The starting design was a 122-residue nanobody set against a MarR family winged helix-turn-helix transcriptional regulator from Pseudomonadota, meeting a largely helical surface with its CDR loops and part of its framework. All structures and binding outcomes described here came from computation, and none was measured.

Target sequence: MASRKLSAIYDAALAPAGLTLAQYALMRAVKSNQPVSLTDLGRELELERSTVGRNVKVLERLGALALTRGSEDQREAVVMLTESGTTMLEAALPLWQGCQATIRNQLGTGLDETIQALMNVV

Starting nanobody sequence: QVQLVESGGGLVQAGGSLRLSCAASGLTFSRSNLGWFRQAPGKEREFVAAILVIGVAIYADSVKGRFTISRDNSKNTQYLQMNSLKPEDTAVYYCAARDLAYDLGLGEYHYWGQGTQVTVSS

Computed backbone of the complex, before any changes:
């Protein structure tokens, strides 16, 4: 219940940059770990591989991510940000930060740190 | 009723230019993320360009520097200026919009035009 309400708040804040919170979190994980497999992204984000695969496909269709075959393991694709994806992510950061600041002002520092841990992809 | 109507497609020689237009009724472009996608025969629909509510324009790597997306909010219309066209640009081009007033945080475009054919001959 509470996590669904928080996601909706972040989704609304990020929508002008063309991203949901889930998409933002995934792209942050890709930025930090690229080139990265779907399996490793799933482990990093604590998501099922099938869920990561669907989310990556959506972002690929939006031009934000690229899938390529890894040079060492051609059977598993790796994910990287495109130039457009980097631009989208940079545009989203201040929106995310503004949302964080608003929530911190309403919830206090202790709960703020808990929210940051759950939503943190840096 | 939301309608997106593309125009400006056609046949052009390689190296030439076309300007696609997309006019909307039933939604307001000034509060929408806007995009262009294309689909060649036998291929998946791919991202071409987007202009976000926050004013950021995003392009697929294959069209960057050649295509320019813009909008005219007074006419509720978006445009795709396509310069230095190549045979590889041949496709049906689709106008797309995500109206942030009705957004449920899904991250994908909700409204699509019927498409306009662009054919680039060598």
């Amino acid at each position: 219940m509470a996590s669904r309400k928080l996601s909706a708040i972040y989704d609304a804040a990020l929508a002008p940059a063309g991203l949901t919170l889930a998409q933002y979190a995934l792209m942050r994980a890709v930025k930090s770990n690229q080139p990265v497999s779907l399996t490793d992204l799933g482990r990093e984000l604590e998501l099922e591989r099938s869920t990561v695969g669907r989310n990556v496909k959506v972002l690929e269709r939006l031009g934000a991510l690229a899938l390529t075959r890894g040079s060492e393991d051609q059977r598993e694709a790796v994910v990287m940000l495109t130039e457009s994806g980097t631009t989208m992510l940079e545009a989203a950061l201040p929106l995310w930060q503004g949302c964080q600041a608003t929530i911190r002002n309403q919830l206090g520092t202790g709960l703020d740190e808990t929210i940051q841990a759950l939503m943190n992809v840096v | 009723q939301v309608q997106l109507v593309e125009s400006g497609g056609g046949l052009v020689q390689a190296g030439g230019s076309l300007r696609l237009s997309c006019a909307a009724s039933g939604l307001t472009f000034s509060r929408s993320n806007l995009g262009w996608f294309r689909q060649a025969p036998g291929k998946e629909r791919e991202f071409v360009a987007a202009i976000l509510v926050i004013g950021v324009a995003i392009y697929a790597d294959s069209v960057k520097g050649r295509f320019t997306i813009s909008r005219d909010n007074s006419k509720n219309t978006q445009y795709l200026q396509m310069n230095s066209l190549k045979p590889e640009d041949t496709a049906v081009y689709y106008c797309a919009a995500r109206d942030l007033a009705y957004d449920l945080g899904l991250g994908e475009y909700h409204y699509w035009g019927q498409g306009t054919q662009v054919t680039v001959s060598s």

Residues are numbered sequentially along each chain, not by an antibody scheme. The binder's L52 and I54 in CDR2 and L100 in CDR3 gathered around the target's A15, P16 and A17, and N33 in CDR1 hydrogen-bonded to the backbone of A15. Farther along CDR2, I58 lay against the target's S84 and M88, and the backbone of Y59 bonded to S84. The binder's F47, E108 and Y109 covered a patch formed by V58, L62 and G63. Two framework residues made salt bridges, E44 with the target's K57 and K64 with its E83, although the binder's D61 also sat near that acidic E83.

The L52F variant was predicted to be beneficial and became the running best. In CDR2, leucine had touched only the target's A17, whereas phenylalanine also reached G18 and M88. Glycine leaves room for a flat ring and methionine offers a pliable nonpolar surface, so the larger side chain probably filled the site better. The binder's I54 also gained a backbone-to-backbone hydrogen bond with P16. The salt bridge to K57 and the contact with V58 disappeared, as did the close approach of D61 to the target's E83.

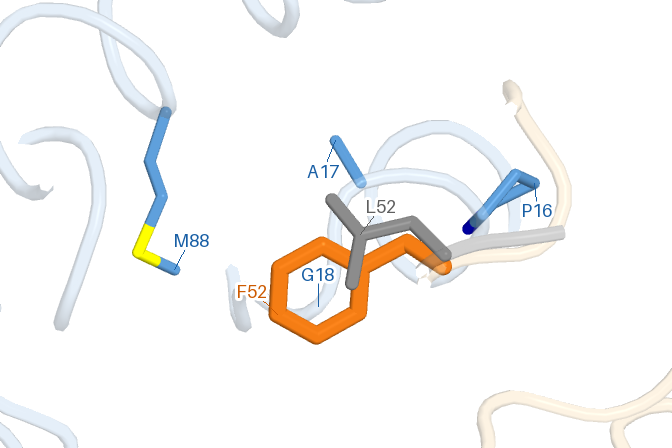
L52F beside the target's P16, A17, G18 and M88, with the old side chain in gray, the new one in orange and target residues in blue. Each close-up shows one of several predicted models, with close polar atoms joined by dashes; the text counts only contacts that most of the models share.

Predicted binding after I58M was far worse than that of the running best. Isoleucine at this CDR2 position had rested against the target's L62, S84 and M88; with methionine, the nanobody could not be placed reliably. Both residues are hydrophobic, so shape may have mattered here: isoleucine branches at its beta carbon, right beside the backbone, while methionine is long and flexible.

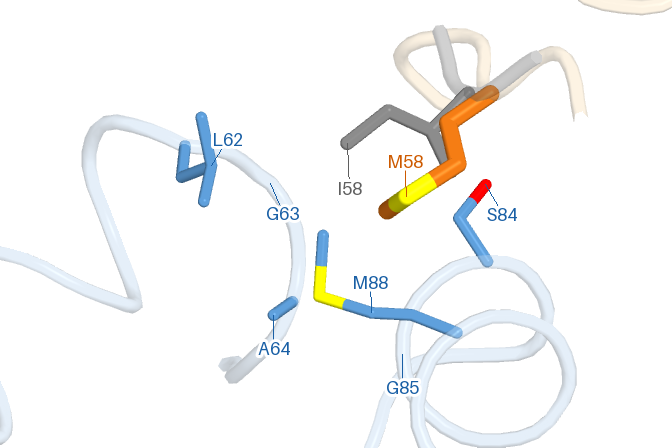
I58M near the target's L62, S84 and M88.

With N33D+I58Q, modelled binding fell sharply, and again no dependable complex emerged. N33 had bonded to the backbone of the target's A15, and aspartate lacks the amide that lets asparagine donate a hydrogen bond. Glutamine, like methionine, put a longer chain with no beta branch where I58 had met L62, S84 and M88. Either substitution could have been responsible.

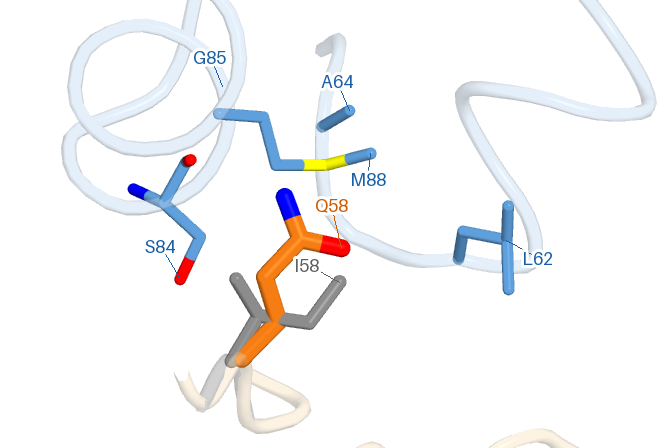
I58Q, overlaid on the running best's pose, near the target's L62, S84 and M88.

V56I+L100I pushed predicted binding upward, and both substitutions were carried forward with F52. In CDR2, V56 had only grazed the target's T87 and A91, but isoleucine, one carbon larger, settled against T87, M88 and A91. In CDR3, I100 kept leucine's contacts with A15 and P16. The backbone of the binder's L106 also gained a hydrogen bond to Q23, while its D103 came up against the target's like-charged D11. The contacts pointed toward position 56, but this variant could not separate the two substitutions.

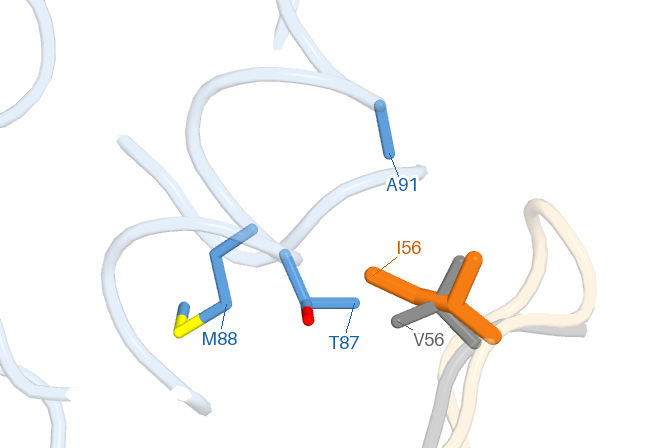
V56I with the target's T87, M88 and A91.

N33A was predicted to be strongly detrimental. Alanine could not reproduce the hydrogen bond from CDR1 to the backbone of the target's A15 and made no consistent contact of its own. The binder's I56 lost touch with T87 as well, and the easing of the like-charge approach to D11 did not compensate. Hydrogen bonds are directional, so this one may have held the surrounding nonpolar contacts in register.

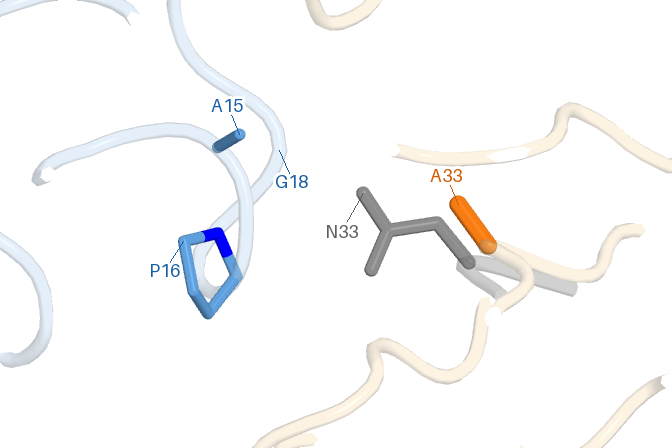
N33A near the target's A15, P16 and G18.

After F52Y+I54G, computed binding was far below that of the running best, and the binder's position became uncertain. Tyrosine added a hydroxyl to the ring that had covered the target's A17, G18 and M88. Glycine removed a side chain spanning P16, A17, A91 and L95, and may have loosened the CDR2 backbone that bonded to P16. That was the more drastic chemical change, though the two were not tested apart.

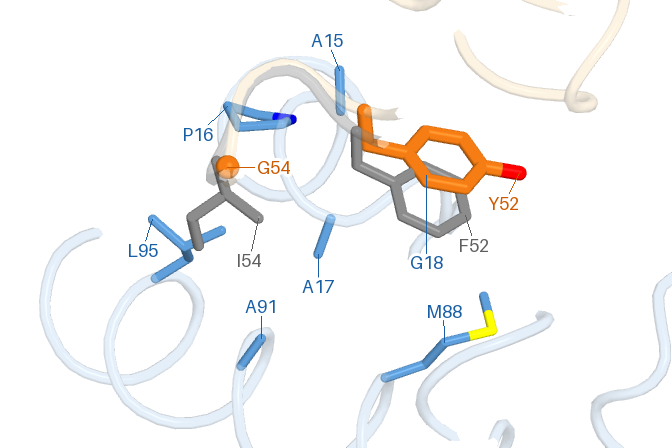
F52Y+I54G among the target's P16, A17, G18, M88, A91 and L95.

Predicted binding was reduced by F52Y+I56V. Here tyrosine kept all of phenylalanine's partners, A17, G18 and M88, which cast more suspicion on I54G in the preceding variant. Valine at 56 gave up M88 and only brushed T87 and A91, and the binder's D103 moved off the target's D11. The thinner packing at 56 could explain the decline, but a cost from the hydroxyl was not excluded.

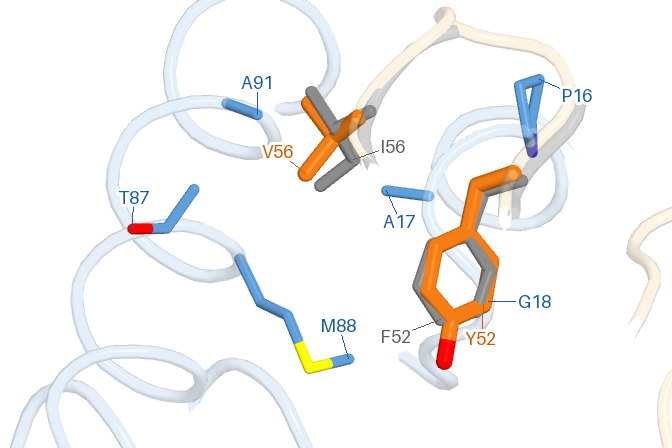
F52Y+I56V with the target's A17, G18, T87, M88 and A91.

F52L+I56T sent modelled binding steeply downward. Leucine at 52 again reached only the target's A17, and threonine at 56 merely skimmed T87, M88 and A91. Both substitutions thus withdrew nonpolar surface from M88. The result agreed with the earlier gain from L52F, although the share due to the smaller, more polar threonine was unknown.

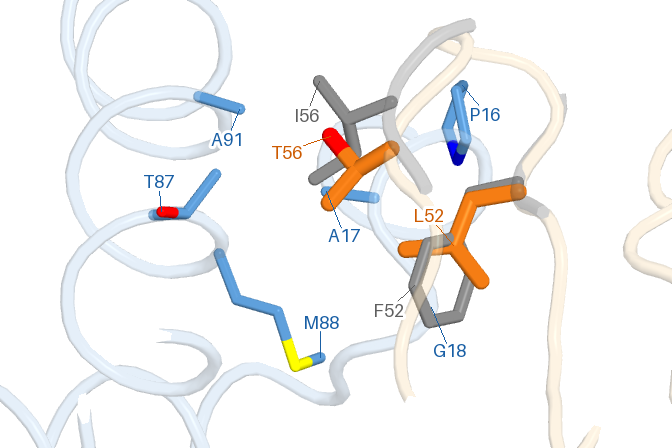
F52L+I56T with the target's A17, G18, T87, M88 and A91.

The prediction for G107T+E108K, both in CDR3, was unfavorable. G107 had lightly touched the target's L62, and threonine added only a faint contact with V58. Neither glutamate nor lysine at 108 held a lasting contact, while the backbone bond from the binder's L106 to Q23 was lost. Replacing glycine may have restricted the loop, or lysine may have been unwelcome near the target's positive R61; the contacts did not decide between these readings.

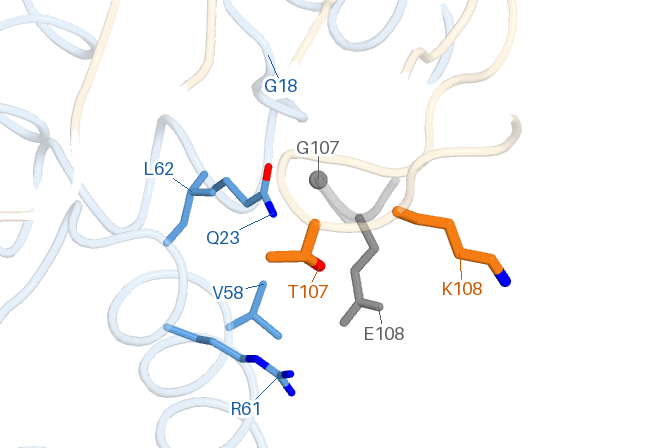
G107T+E108K near the target's Q23, V58, R61 and L62.

Binding after I54G+L106F was expected to be much poorer than that of the running best, and no trustworthy placement was found. L106 in CDR3 had bonded to the target's Q23 through its backbone, which phenylalanine could do in principle if its ring found room. Glycine at 54 once more removed the side chain lying across P16, A17, A91 and L95. Both variants containing I54G had now lost their pose, which implicated it without isolating it.

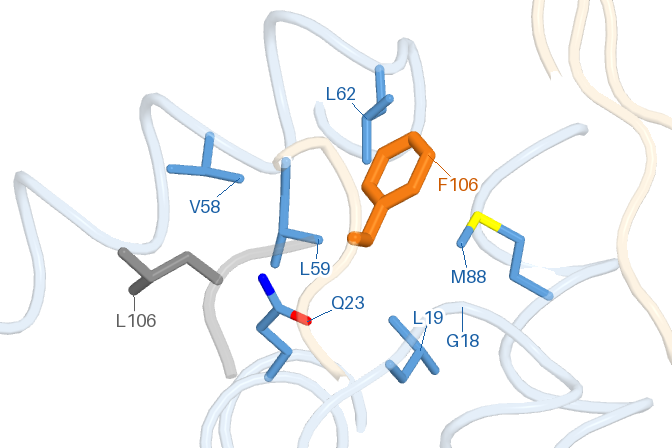
L106F, overlaid on the running best's pose, near the target's L19, Q23, V58 and L62.

With I58T, predicted binding improved, and threonine joined F52, I56 and I100 in the running best. Isoleucine had lain against the target's S84 and M88. Threonine contacted S84 and T87 and hydrogen-bonded to S84. It retained the beta branch missing from methionine and glutamine while adding a hydroxyl, a plausible match for a serine and threonine surface.

The surroundings shifted too. The binder's F47 gained contact with G63, the backbone of G107 bonded to Q23, and D103 left the target's D11. Against that, I56 lost M88 and the binder's D61 again approached E83, so the new bond to S84 may not have been the whole explanation.

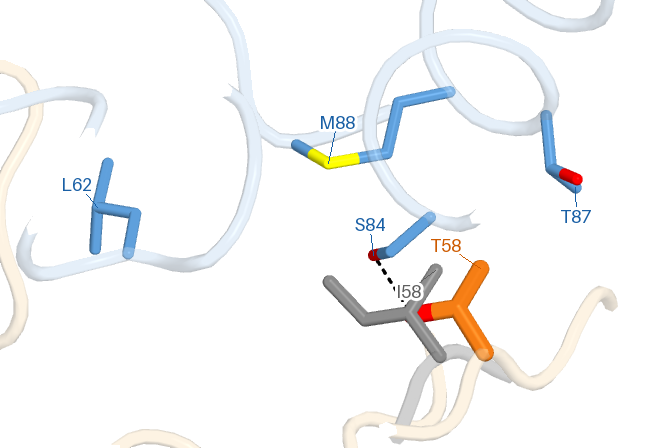
I58T with the target's L62, S84, T87 and M88.

G105K left computed binding essentially where it was, and glycine was retained. This CDR3 residue had made only glancing contact with the target's D11 and T20. Lysine might have paired with the acidic D11 but formed no persistent contact. A nearby opposite charge did not guarantee a salt bridge.

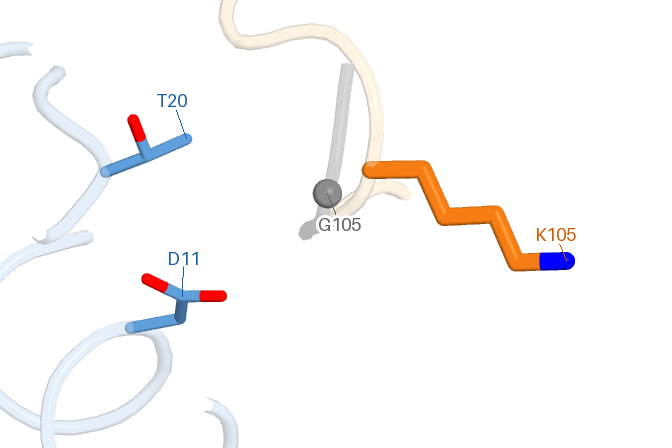
G105K near the target's D11 and T20.

T58D was predicted to be severely detrimental, leaving the binder without a well-defined position. Threonine had bonded to the target's S84 and nestled against S84 and T87. Aspartate is also small and polar, but it lacks the beta branch and the hydroxyl, and it would bring a negative charge near the target's E83. Polarity alone was apparently not enough.

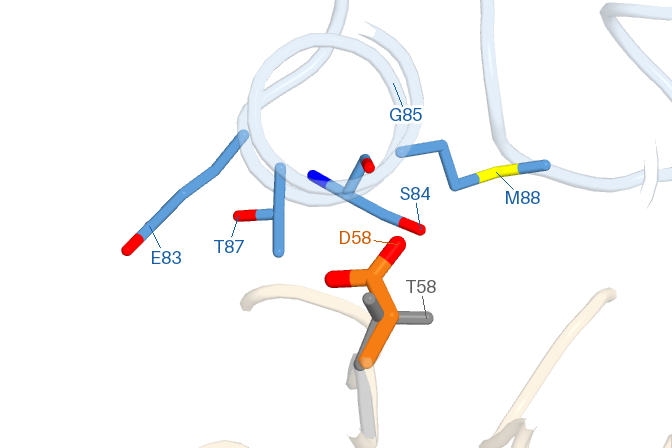
T58D, overlaid on the running best's pose, near the target's E83, S84 and T87.

Modelled binding after I100L was on par with that of the running best, which kept isoleucine. Both isomers lay against the target's A15 and P16, so this CDR3 site seemed indifferent to where the chain branched. The result suggested that L100I had contributed little to the gain from V56I+L100I.

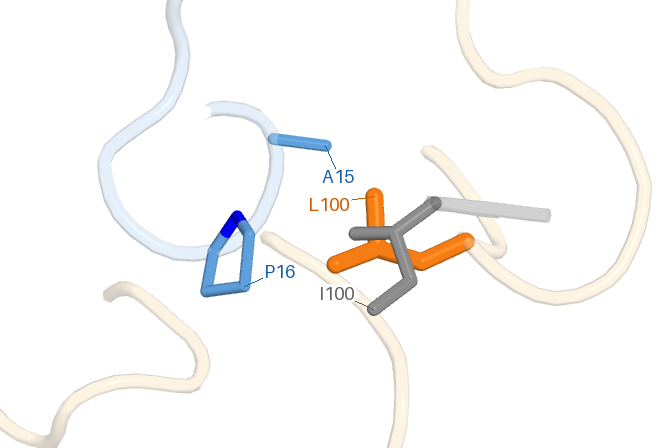
I100L with the target's A15 and P16.

With I56V, predicted binding declined. Isoleucine had reached the target's T87 and A91, but valine kept only A91, and the backbone bond from the binder's G107 to Q23 vanished too. This single reversion supported V56I as the useful half of the earlier pair. It also meant that valine alone might have accounted for the loss with F52Y+I56V.

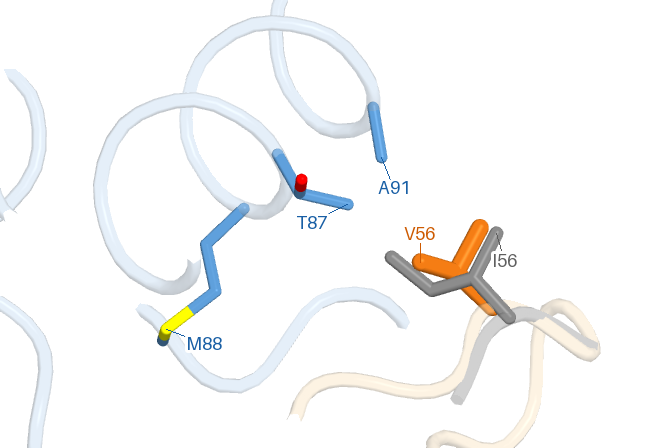
I56V with the target's T87, M88 and A91.

The best design overall carried L52F+V56I+I58T+L100I. It was predicted to bind far better than the start, with a confidently modelled interface.

Final nanobody sequence: QVQLVESGGGLVQAGGSLRLSCAASGLTFSRSNLGWFRQAPGKEREFVAAIFVIGIATYADSVKGRFTISRDNSKNTQYLQMNSLKPEDTAVYYCAARDIAYDLGLGEYHYWGQGTQVTVSS

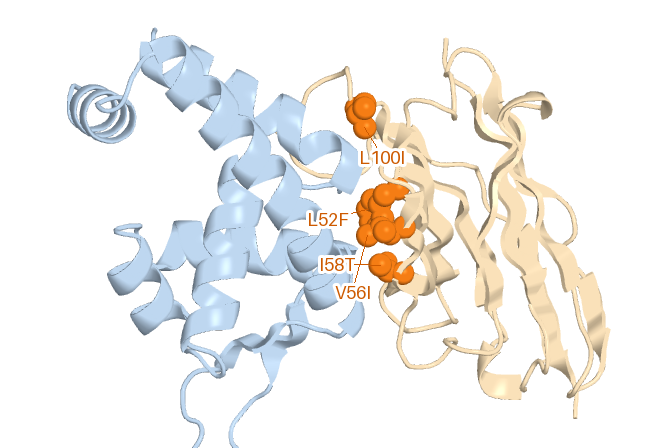
The whole final complex, with the target in pale blue, the binder in pale orange and the side chains that differ from the start as orange spheres.

In the final model, the backbones of the binder's V53 and I54 both bonded to the target's P16. CDR3 contributed L104 against A12, the G107 bond to Q23 and a salt bridge from E108 to R61. F47 and Y109 still covered L62, and K64 still paired with E83.

Taken together, the predictions favored a binder that covered the target's A15 to G18 stretch and its T87 to L95 helix face with well-fitted nonpolar side chains, secured by a few hydrogen bonds. On the binder, that meant phenylalanine at 52, isoleucine at 56 and, on less direct evidence, a substantial hydrophobic residue at 54. Position 33 favored asparagine for its bond to A15, and position 58 a compact beta-branched residue, with threonine the best of those tried. Position 100 accepted leucine or isoleucine, and lysine at 105 added nothing. The predictions argued against shrinking the side chains at 33, 52, 54 or 56, against long or acidic residues at 58, and against the combination of threonine at 107 and lysine at 108.